Engineer: The binder covers a mostly helical surface on an Actinomycetes transcriptional regulator of the TetR family, where small and nonpolar side chains lie among charged ones.

The target is: MGQAGRGPRGERGAQADRILTAARKSFAERGYNGTSLRSVAQAADVDPTLVNYYFSNKAGLLKAALEPPAAFGERIAEAAEVPLEERGRAFVEAALRMWDDPATAEVLRSIILAASHEPFAMERLRSVFSAVVLRIVSASLARDEAEVRANLVSTQIVGLAMTRYVWAIEPLADIPSEQVVRLIAPTVQHYLTGALGGDISENA

The starting design, an 80-residue minibinder, is: SALLDKVFEEFLEEEGEALQKQNVFYKFIIEQLKKAKAAGDEDDYKILQKQMIKALIELLESLPKYAAKIEKLKKAFAAS

Co-folded model of the target and the binder:
């Protein structure tokens, strides 16, 4: 789309982002059934027809609201390009950088809370996580056991996110991020490159 | 197999640019496939190819736009 007669692409992207921000907040606070397209449009300060235009209906809006911005996957992909010997640290650092940024953390918390209201919404979040995050980590290893290793890495990253940032459990929530990296990175690195137990490790 | 590689490379030529713009996983894995091919790392290429074919089947097989192309990939993959 050119700019003349139809507005800049940045303005269209900004309207969709405002709608998604409002939708994530509403779904997080009130759930799917408690959210209406009209109330989302009002909170986003846009004409209600734009919500239908971008997202079709409430189910489409929920699907979009549960998807992280593309930049989140890009940060994981950047960490996956770090040399393998340092990649465990890179994944932990990428995760902490996303959660330590207030705007990014707000998006991530809203997505988690929105999904928690209904089993079908949680299933959709699980599917998105598997389709993007786990597949990138797996592809970064280029080996047969890569999927299991990616799953094990995710136990550490997801567990860290929930305990330190979502539930904010002390003392973990108060430990400086650089120290958290030093504490967690060796375990993540072990899952990327280490022996996965007993006789299996002889063949890995 | 040579058939699978041909069918897969044709799919990438036709759909790769669009997929990369839509999904960061496709962008990442296509870049890794290019690196493995350029380096002559045939084992890495085959592992990445298998991973991508699995993802294409799971995500795109049910979409009318892709169904015929994914079926062609599935047949070539099963024959390899």
């Amino acid at each position: 789309m050119g700019q003349a007669g139809r507005g800049p692409r940045g303005e269209r992207g900004a309207q969709a982002d405002r709608i998604l921000t409002a939708a994530r907040k509403s779904f997080a606070e009130r759930g799917y059934n408690g959210t209406s397209l009209r109330s989302v449009a009002q909170a986003a300060d846009v004409d209600p027809t734009l919500v239908n235009y971008y997202f079709s209906n409430k189910a489409g809006l929920l699907k979009a609201a549960l998807e992280p911005p593309a930049a989140f996957g890009e940060r994981i992909a950047e960490a996956a390009e770090v040399p393998l010997e340092e990649r465990g640290r890179a994944f932990v650092e990428a995760a902490l950088r996303m959660w330590d940024d207030p705007a990014t953390a707000e998006v991530l918390r809203s997505i988690i809370l929105a999904a928690s209201h209904e089993p079908f919404a949680m299933e959709r979040l699980r599917s998105v996580f598997s389709a993007v995050v786990l597949r990138i980590v797996s592809a970064s290893l280029a080996r047969d056991e890569a999927e299991v290793r990616a799953n094990l890495v995710s136990t550490q990253i997801v567990g860290l996110a929930m305990t330190r940032y979502v539930w904010a459990i002390e003392p973990l929530a108060d430990i400086p991020s650089e120290q958290v990296v030093r504490l967690i990175a060796p375990t993540v690195q072990h899952y990327l490159t280490g022996a996965l137990g007993g006789d299996i490790s002889e063949n890995a | 197999s040579a058939l699978l590689d041909k069918v897969f490379e044709e799919f990438l030529e036709e759909e790769g640019e669009a997929l990369q713009k839509q999904n960061v996983f496709y962008k990442f894995i296509i870049e890794q496939l290019k690196k493995a091919k350029a380096a002559g790392d045939e084992d890495d290429y085959k592992i990445l190819q298998k991973q991508m074919i699995k993802a294409l089947i799971e995500l795109l097989e049910s979409l009318p736009k892709y169904a015929a192309k994914i079926e062609k990939l599935k047949k070539a993959f099963a024959a390899s």

How do they meet?

Analyst: The binder's second helix lays Val24, Phe25, Phe28 and Ile29 across two target helices, while its third helix runs past the target's Arg135, Ala139 and Ala142. Every structure and binding outcome here is a computer prediction, with nothing measured.

Engineer: What comes of lysine in place of Glu31, on the binder's second helix?

Analyst: It gives a better predicted binder and becomes the working design. Glu31 sits near the target's Glu81, negative against negative, whereas lysine rests against Glu81 and forms a salt bridge. Turning repulsion into attraction likely explains the gain, even though the binder's Gln32 and Lys35 lose their bonds to that glutamate.

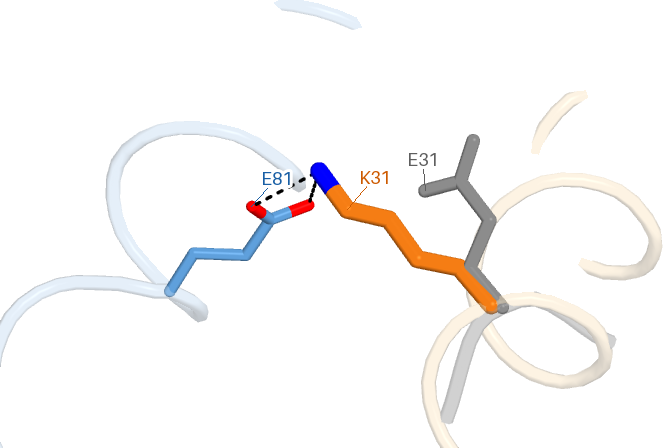
Lysine (orange) in place of Glu31 (gray), with the target's Glu81 (blue). Dashes in these pictures mark polar contacts in a single prediction; a bond that most other predictions lack is treated as absent in the text.

Engineer: And tyrosine in place of Glu58, on the third helix?

Analyst: That comes out far behind in the prediction. Glu58 forms a salt bridge with the target's Arg135, which neutral tyrosine cannot do. That loss is a plausible cause, but the variant cannot be placed reliably on the target.

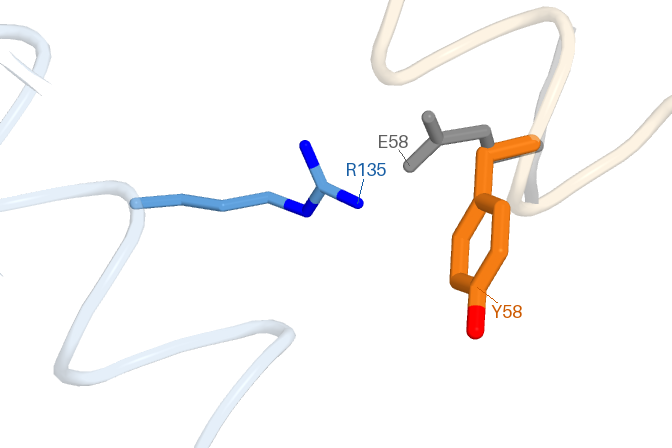
Tyrosine in place of Glu58, with the target's Arg135.

Engineer: What about methionine in place of Phe25, on the second helix?

Analyst: The prediction is about level, so Phe25 stays. Both side chains lie against the target's Arg135 and Ile136, suggesting that flexible, nonpolar methionine can stand in for the ring.

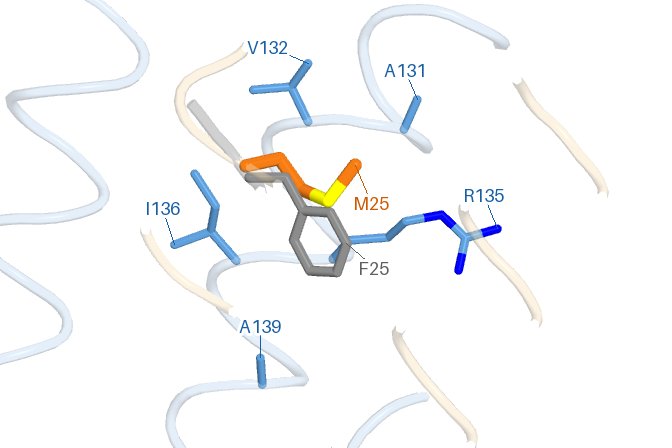
Methionine in place of Phe25, with target residues including Arg135 and Ile136.

Engineer: How does aspartate in place of Leu59 fare, on the third helix?

Analyst: It is a far better predicted binder, and Asp59 joins Lys31 in the working design. Leucine only leans on the target's Arg135, while aspartate makes a salt bridge, probably helping by giving the arginine a second acidic partner beside the binder's Glu58. The binder's Lys35 also regains its bridge to target Glu81, and its Gln51 gains a hydrogen bond to target Ser138.

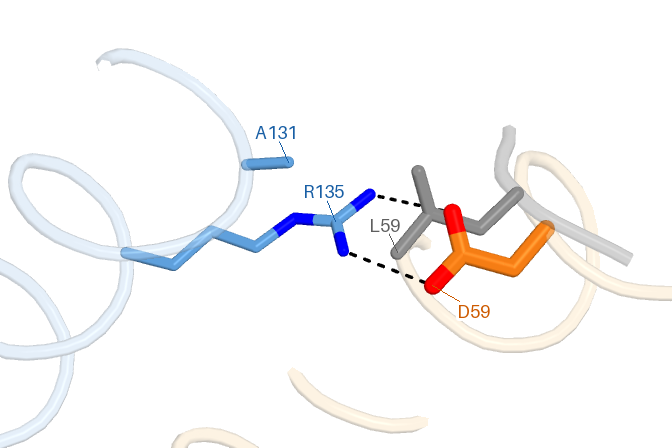
Aspartate in place of Leu59, with the target's Ala131 and Arg135.

Engineer: The next round has isoleucine in place of Phe25.

Analyst: That falls far behind the working design in the prediction. Isoleucine keeps the contacts with the target's Arg135 and Ile136 and adds Ala131 and Val132, though the binder's Lys35 loses its salt bridge. Branching close to the backbone may fit less well than phenylalanine or methionine, but the contacts alone don't explain so large a drop.

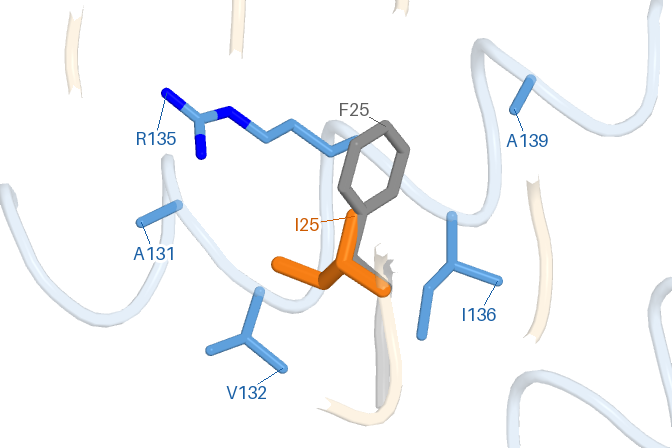
Isoleucine in place of Phe25, with target residues including Ala131, Val132, Arg135 and Ile136.

Engineer: And histidine in place of neighbouring Val24?

Analyst: A poorer predicted binder results. Valine touches the target's Gly73, Glu74 and Ile136. Histidine keeps the first two and hydrogen-bonds to the backbone of target Ala70, but loses Ile136, and the binder's Lys35 bridge goes too. The new bond apparently fails to repay those losses.

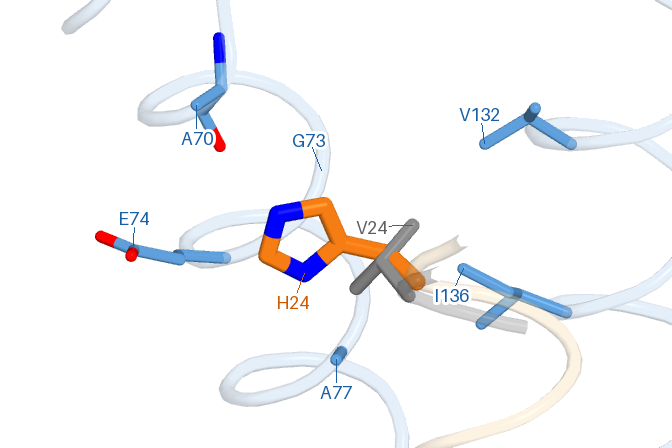
Histidine in place of Val24, with target residues including Ala70, Gly73, Glu74 and Ile136.

Engineer: What does tyrosine in place of Asp59 do?

Analyst: It makes a much poorer predicted binder. The salt bridge to the target's Arg135 disappears, and the ring finds no lasting contact in exchange. The binder's Gln51 also loses its hydrogen bond to the backbone of target Ser138.

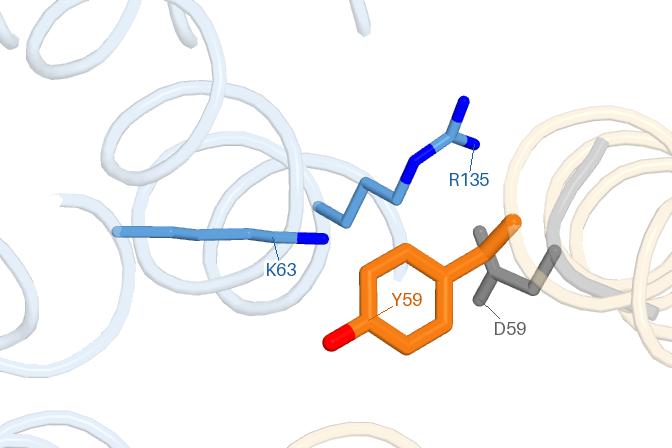
Tyrosine in place of Asp59, with the target's Lys63 and Arg135.

Engineer: How about glutamate in place of Gln51, on the third helix?

Analyst: It comes out behind in the prediction. Glutamine hydrogen-bonds to both the backbone and side chain of the target's Ser138. Glutamate, lacking the amide's donor group, loses both bonds and brings negative charge near target Glu147. Either effect could hurt, as could the loss of the binder's Lys35 bridge.

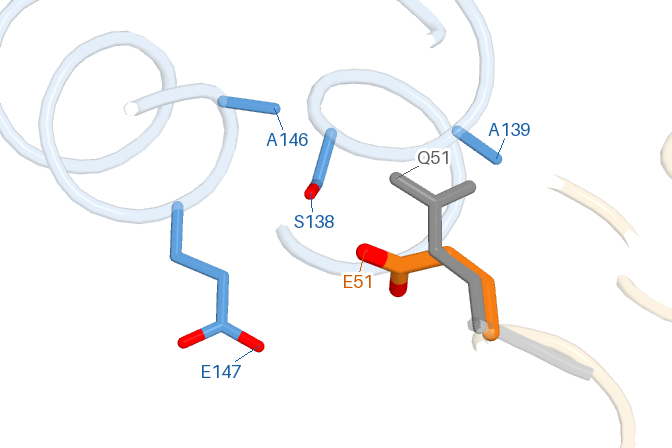
Glutamate in place of Gln51, with target residues including Ser138 and Glu147.

Engineer: And leucine in place of Ile47, on the same helix?

Analyst: Predicted binding is essentially unchanged, and Ile47 stays. Either isomer rests on Ala142 and Arg143 in a target loop, which seems to tolerate both shapes, although the binder's Leu48 loses touch with Ala142.

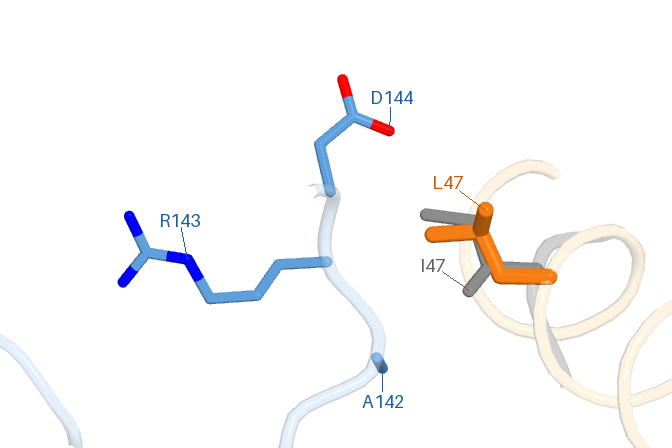
Leucine in place of Ile47, with the target's Ala142, Arg143 and Asp144.

Engineer: What happens with histidine in place of Asp59?

Analyst: The prediction puts it behind. Histidine lies against the target's Ala131 and Arg135 but forms no salt bridge, and the binder's Lys35 bridge is lost as well. With leucine and tyrosine also trailing aspartate, negative charge looks like the useful property here.

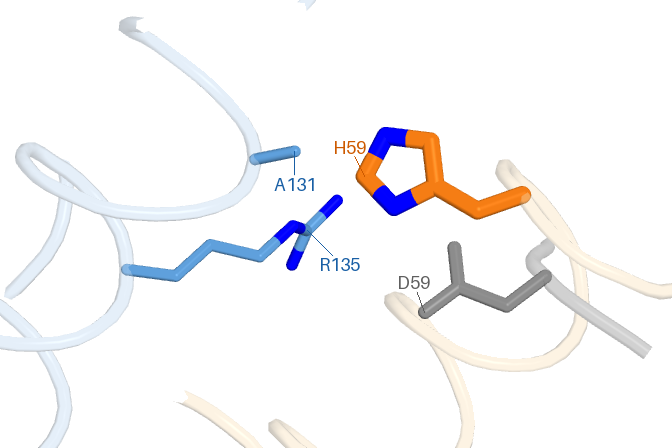
Histidine in place of Asp59, with the target's Ala131 and Arg135.

Engineer: And glutamate in place of Phe28, on the second helix?

Analyst: That is a far poorer predicted binder. The ring spans both target helices, touching Ala77, Ala80, Glu81, Ile136, Ala139 and Ser140. The variant has no dependable modelled position, but a charge presumably suits this largely nonpolar patch badly, especially beside Glu81.

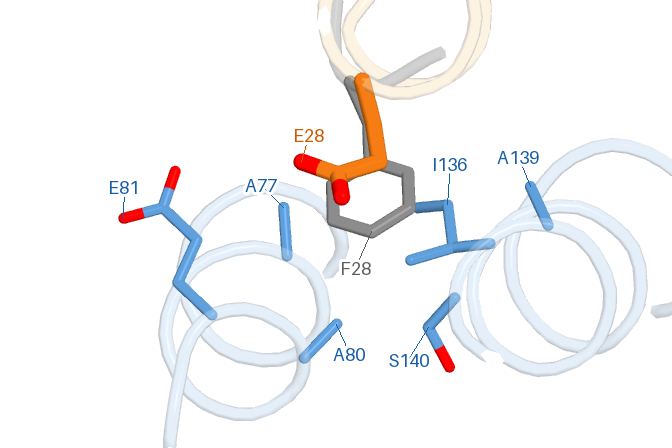
Glutamate in place of Phe28, with the target's Ala77, Ala80, Glu81, Ile136, Ala139 and Ser140.

Engineer: This round pairs asparagine in place of Val24 with valine in place of Ile29.

Analyst: Together they come out behind in the prediction. Asparagine, like histidine, gains a hydrogen bond to the target's Ala70 backbone and loses Ile136. The shorter Val29 only grazes target Ala139, where isoleucine sits snugly. Both reduce nonpolar contact, so neither can be singled out.

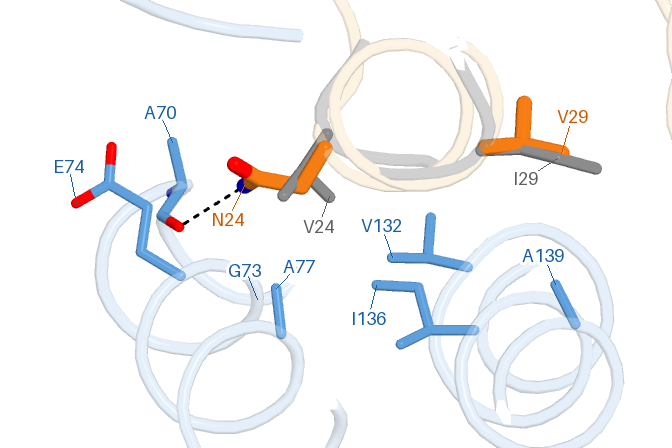
Asparagine in place of Val24 and valine in place of Ile29, with target residues including Ala70, Ile136 and Ala139.

Engineer: What of aspartate in place of Phe28?

Analyst: It lands far behind in the prediction. Again the complex is too uncertain to read new contacts from. Both acids remove the ring's broad coverage of the two target helices, which suggests that Phe28 is an anchor.

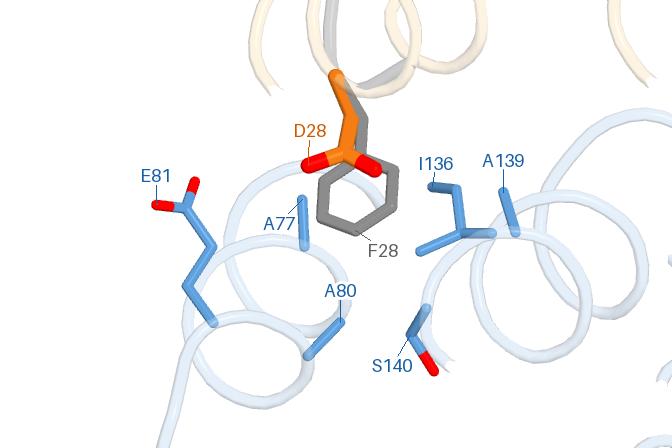
Aspartate in place of Phe28, laid onto the working design's pose, with target residues including Ala77, Glu81, Ile136 and Ala139.

Engineer: How about asparagine in place of Lys21, on the first helix, with glutamate in place of Ala38, on the second?

Analyst: The prediction hardly moves, and neither is kept. Neither position holds a steady contact with the target before or after, which fits that result.

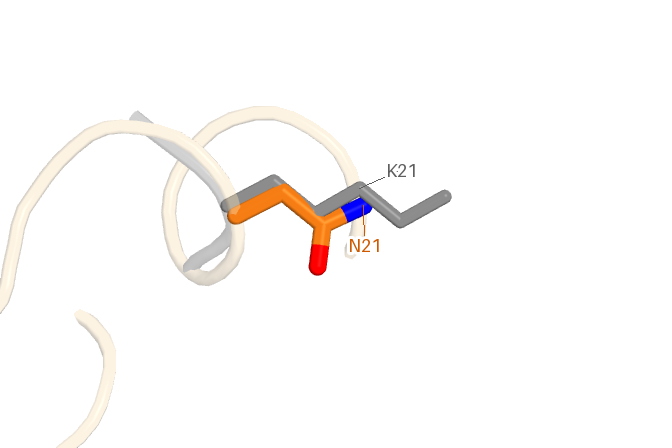
Asparagine in place of Lys21, with no target residue near enough to draw.

Engineer: And lysine in place of Ala38, with lysine in place of Asp44 on the third helix?

Analyst: This pair comes out ahead in the prediction, and both enter the working design. Position 38 still has no steady target contact, and position 44 touches the target's Ala142 with either side chain. The contacts don't explain the gain, and neither substitution can take the credit alone.

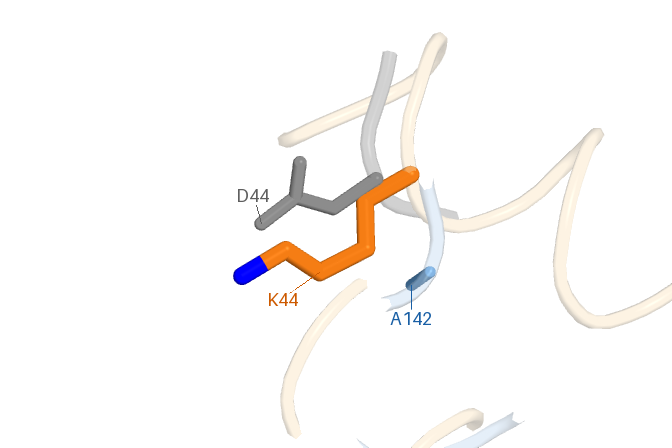
Lysine in place of Asp44, with the target's Ala142.

Engineer: What does tyrosine in place of Val24 give?

Analyst: A poorer predicted binder than the new working design. The ring keeps the target's Gly73 and Glu74 and reaches Ala77, but loses Ile136. Histidine and asparagine lose it too, so compact valine's fit against Ile136 probably matters.

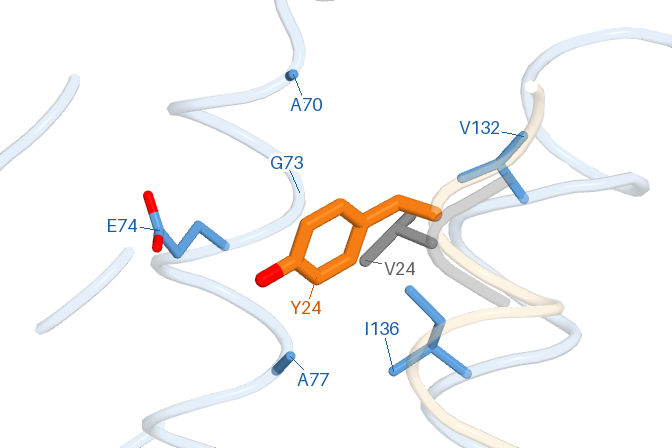
Tyrosine in place of Val24, with target residues including Gly73, Glu74, Ala77 and Ile136.

Engineer: And tyrosine in place of Phe25, with arginine in place of Gln32, both on the second helix?

Analyst: The combination falls behind in the prediction. Tyrosine keeps the contacts with the target's Arg135 and Ile136. Where glutamine just brushes target Glu81, arginine forms a salt bridge and also hydrogen-bonds to the target backbone at Ala139 and Ser140. However, it approaches the target's positive Arg87, and the binder's Lys31 no longer nestles against Glu81. The cost could come from those changes or from tyrosine's added hydroxyl.

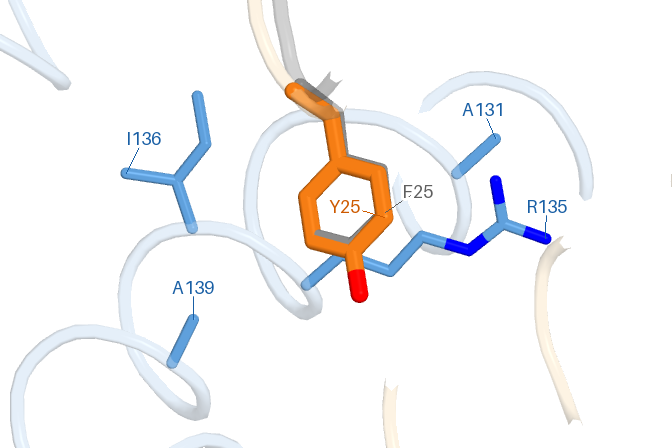
Tyrosine in place of Phe25, with the target's Ala131, Arg135, Ile136 and Ala139.

Engineer: Which design ranks highest overall?

Analyst: The one with lysine in place of Glu31, Ala38 and Asp44, and aspartate in place of Leu59. It is a far better predicted binder than the start, and its interface is modelled with confidence.

Its sequence is: SALLDKVFEEFLEEEGEALQKQNVFYKFIIKQLKKAKKAGDEDKYKILQKQMIKALIEDLESLPKYAAKIEKLKKAFAAS

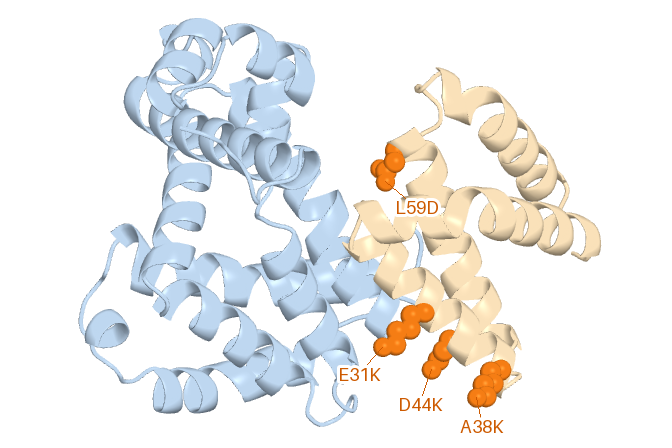
The whole final complex, with the target pale blue, the binder pale orange and the side chains that differ from the start as orange spheres.

Engineer: So what does this target want from a binder?

Analyst: The predictions favor a nonpolar centre flanked by complementary charges. In the centre, the binder's aromatic Phe28 spans two helices, compact Val24 reaches target Ile136, and position 25 takes phenylalanine or methionine. The binder's Ile29, Leu48 and either isoleucine or leucine at 47 extend that contact over the target's Ala139 and the adjoining loop.

Around it, they favor lysines at 31 and 35 for the target's Glu81, acids at 58 and 59 for its Arg135, and a neutral amide at 51 for its Ser138. Lysines at 38 and 44 are favored as a pair, for unclear reasons.

They disfavor acids at 28, 31 or 51, isoleucine at 25, polar or bulky side chains at 24, and giving up either acid that faces the target's Arg135.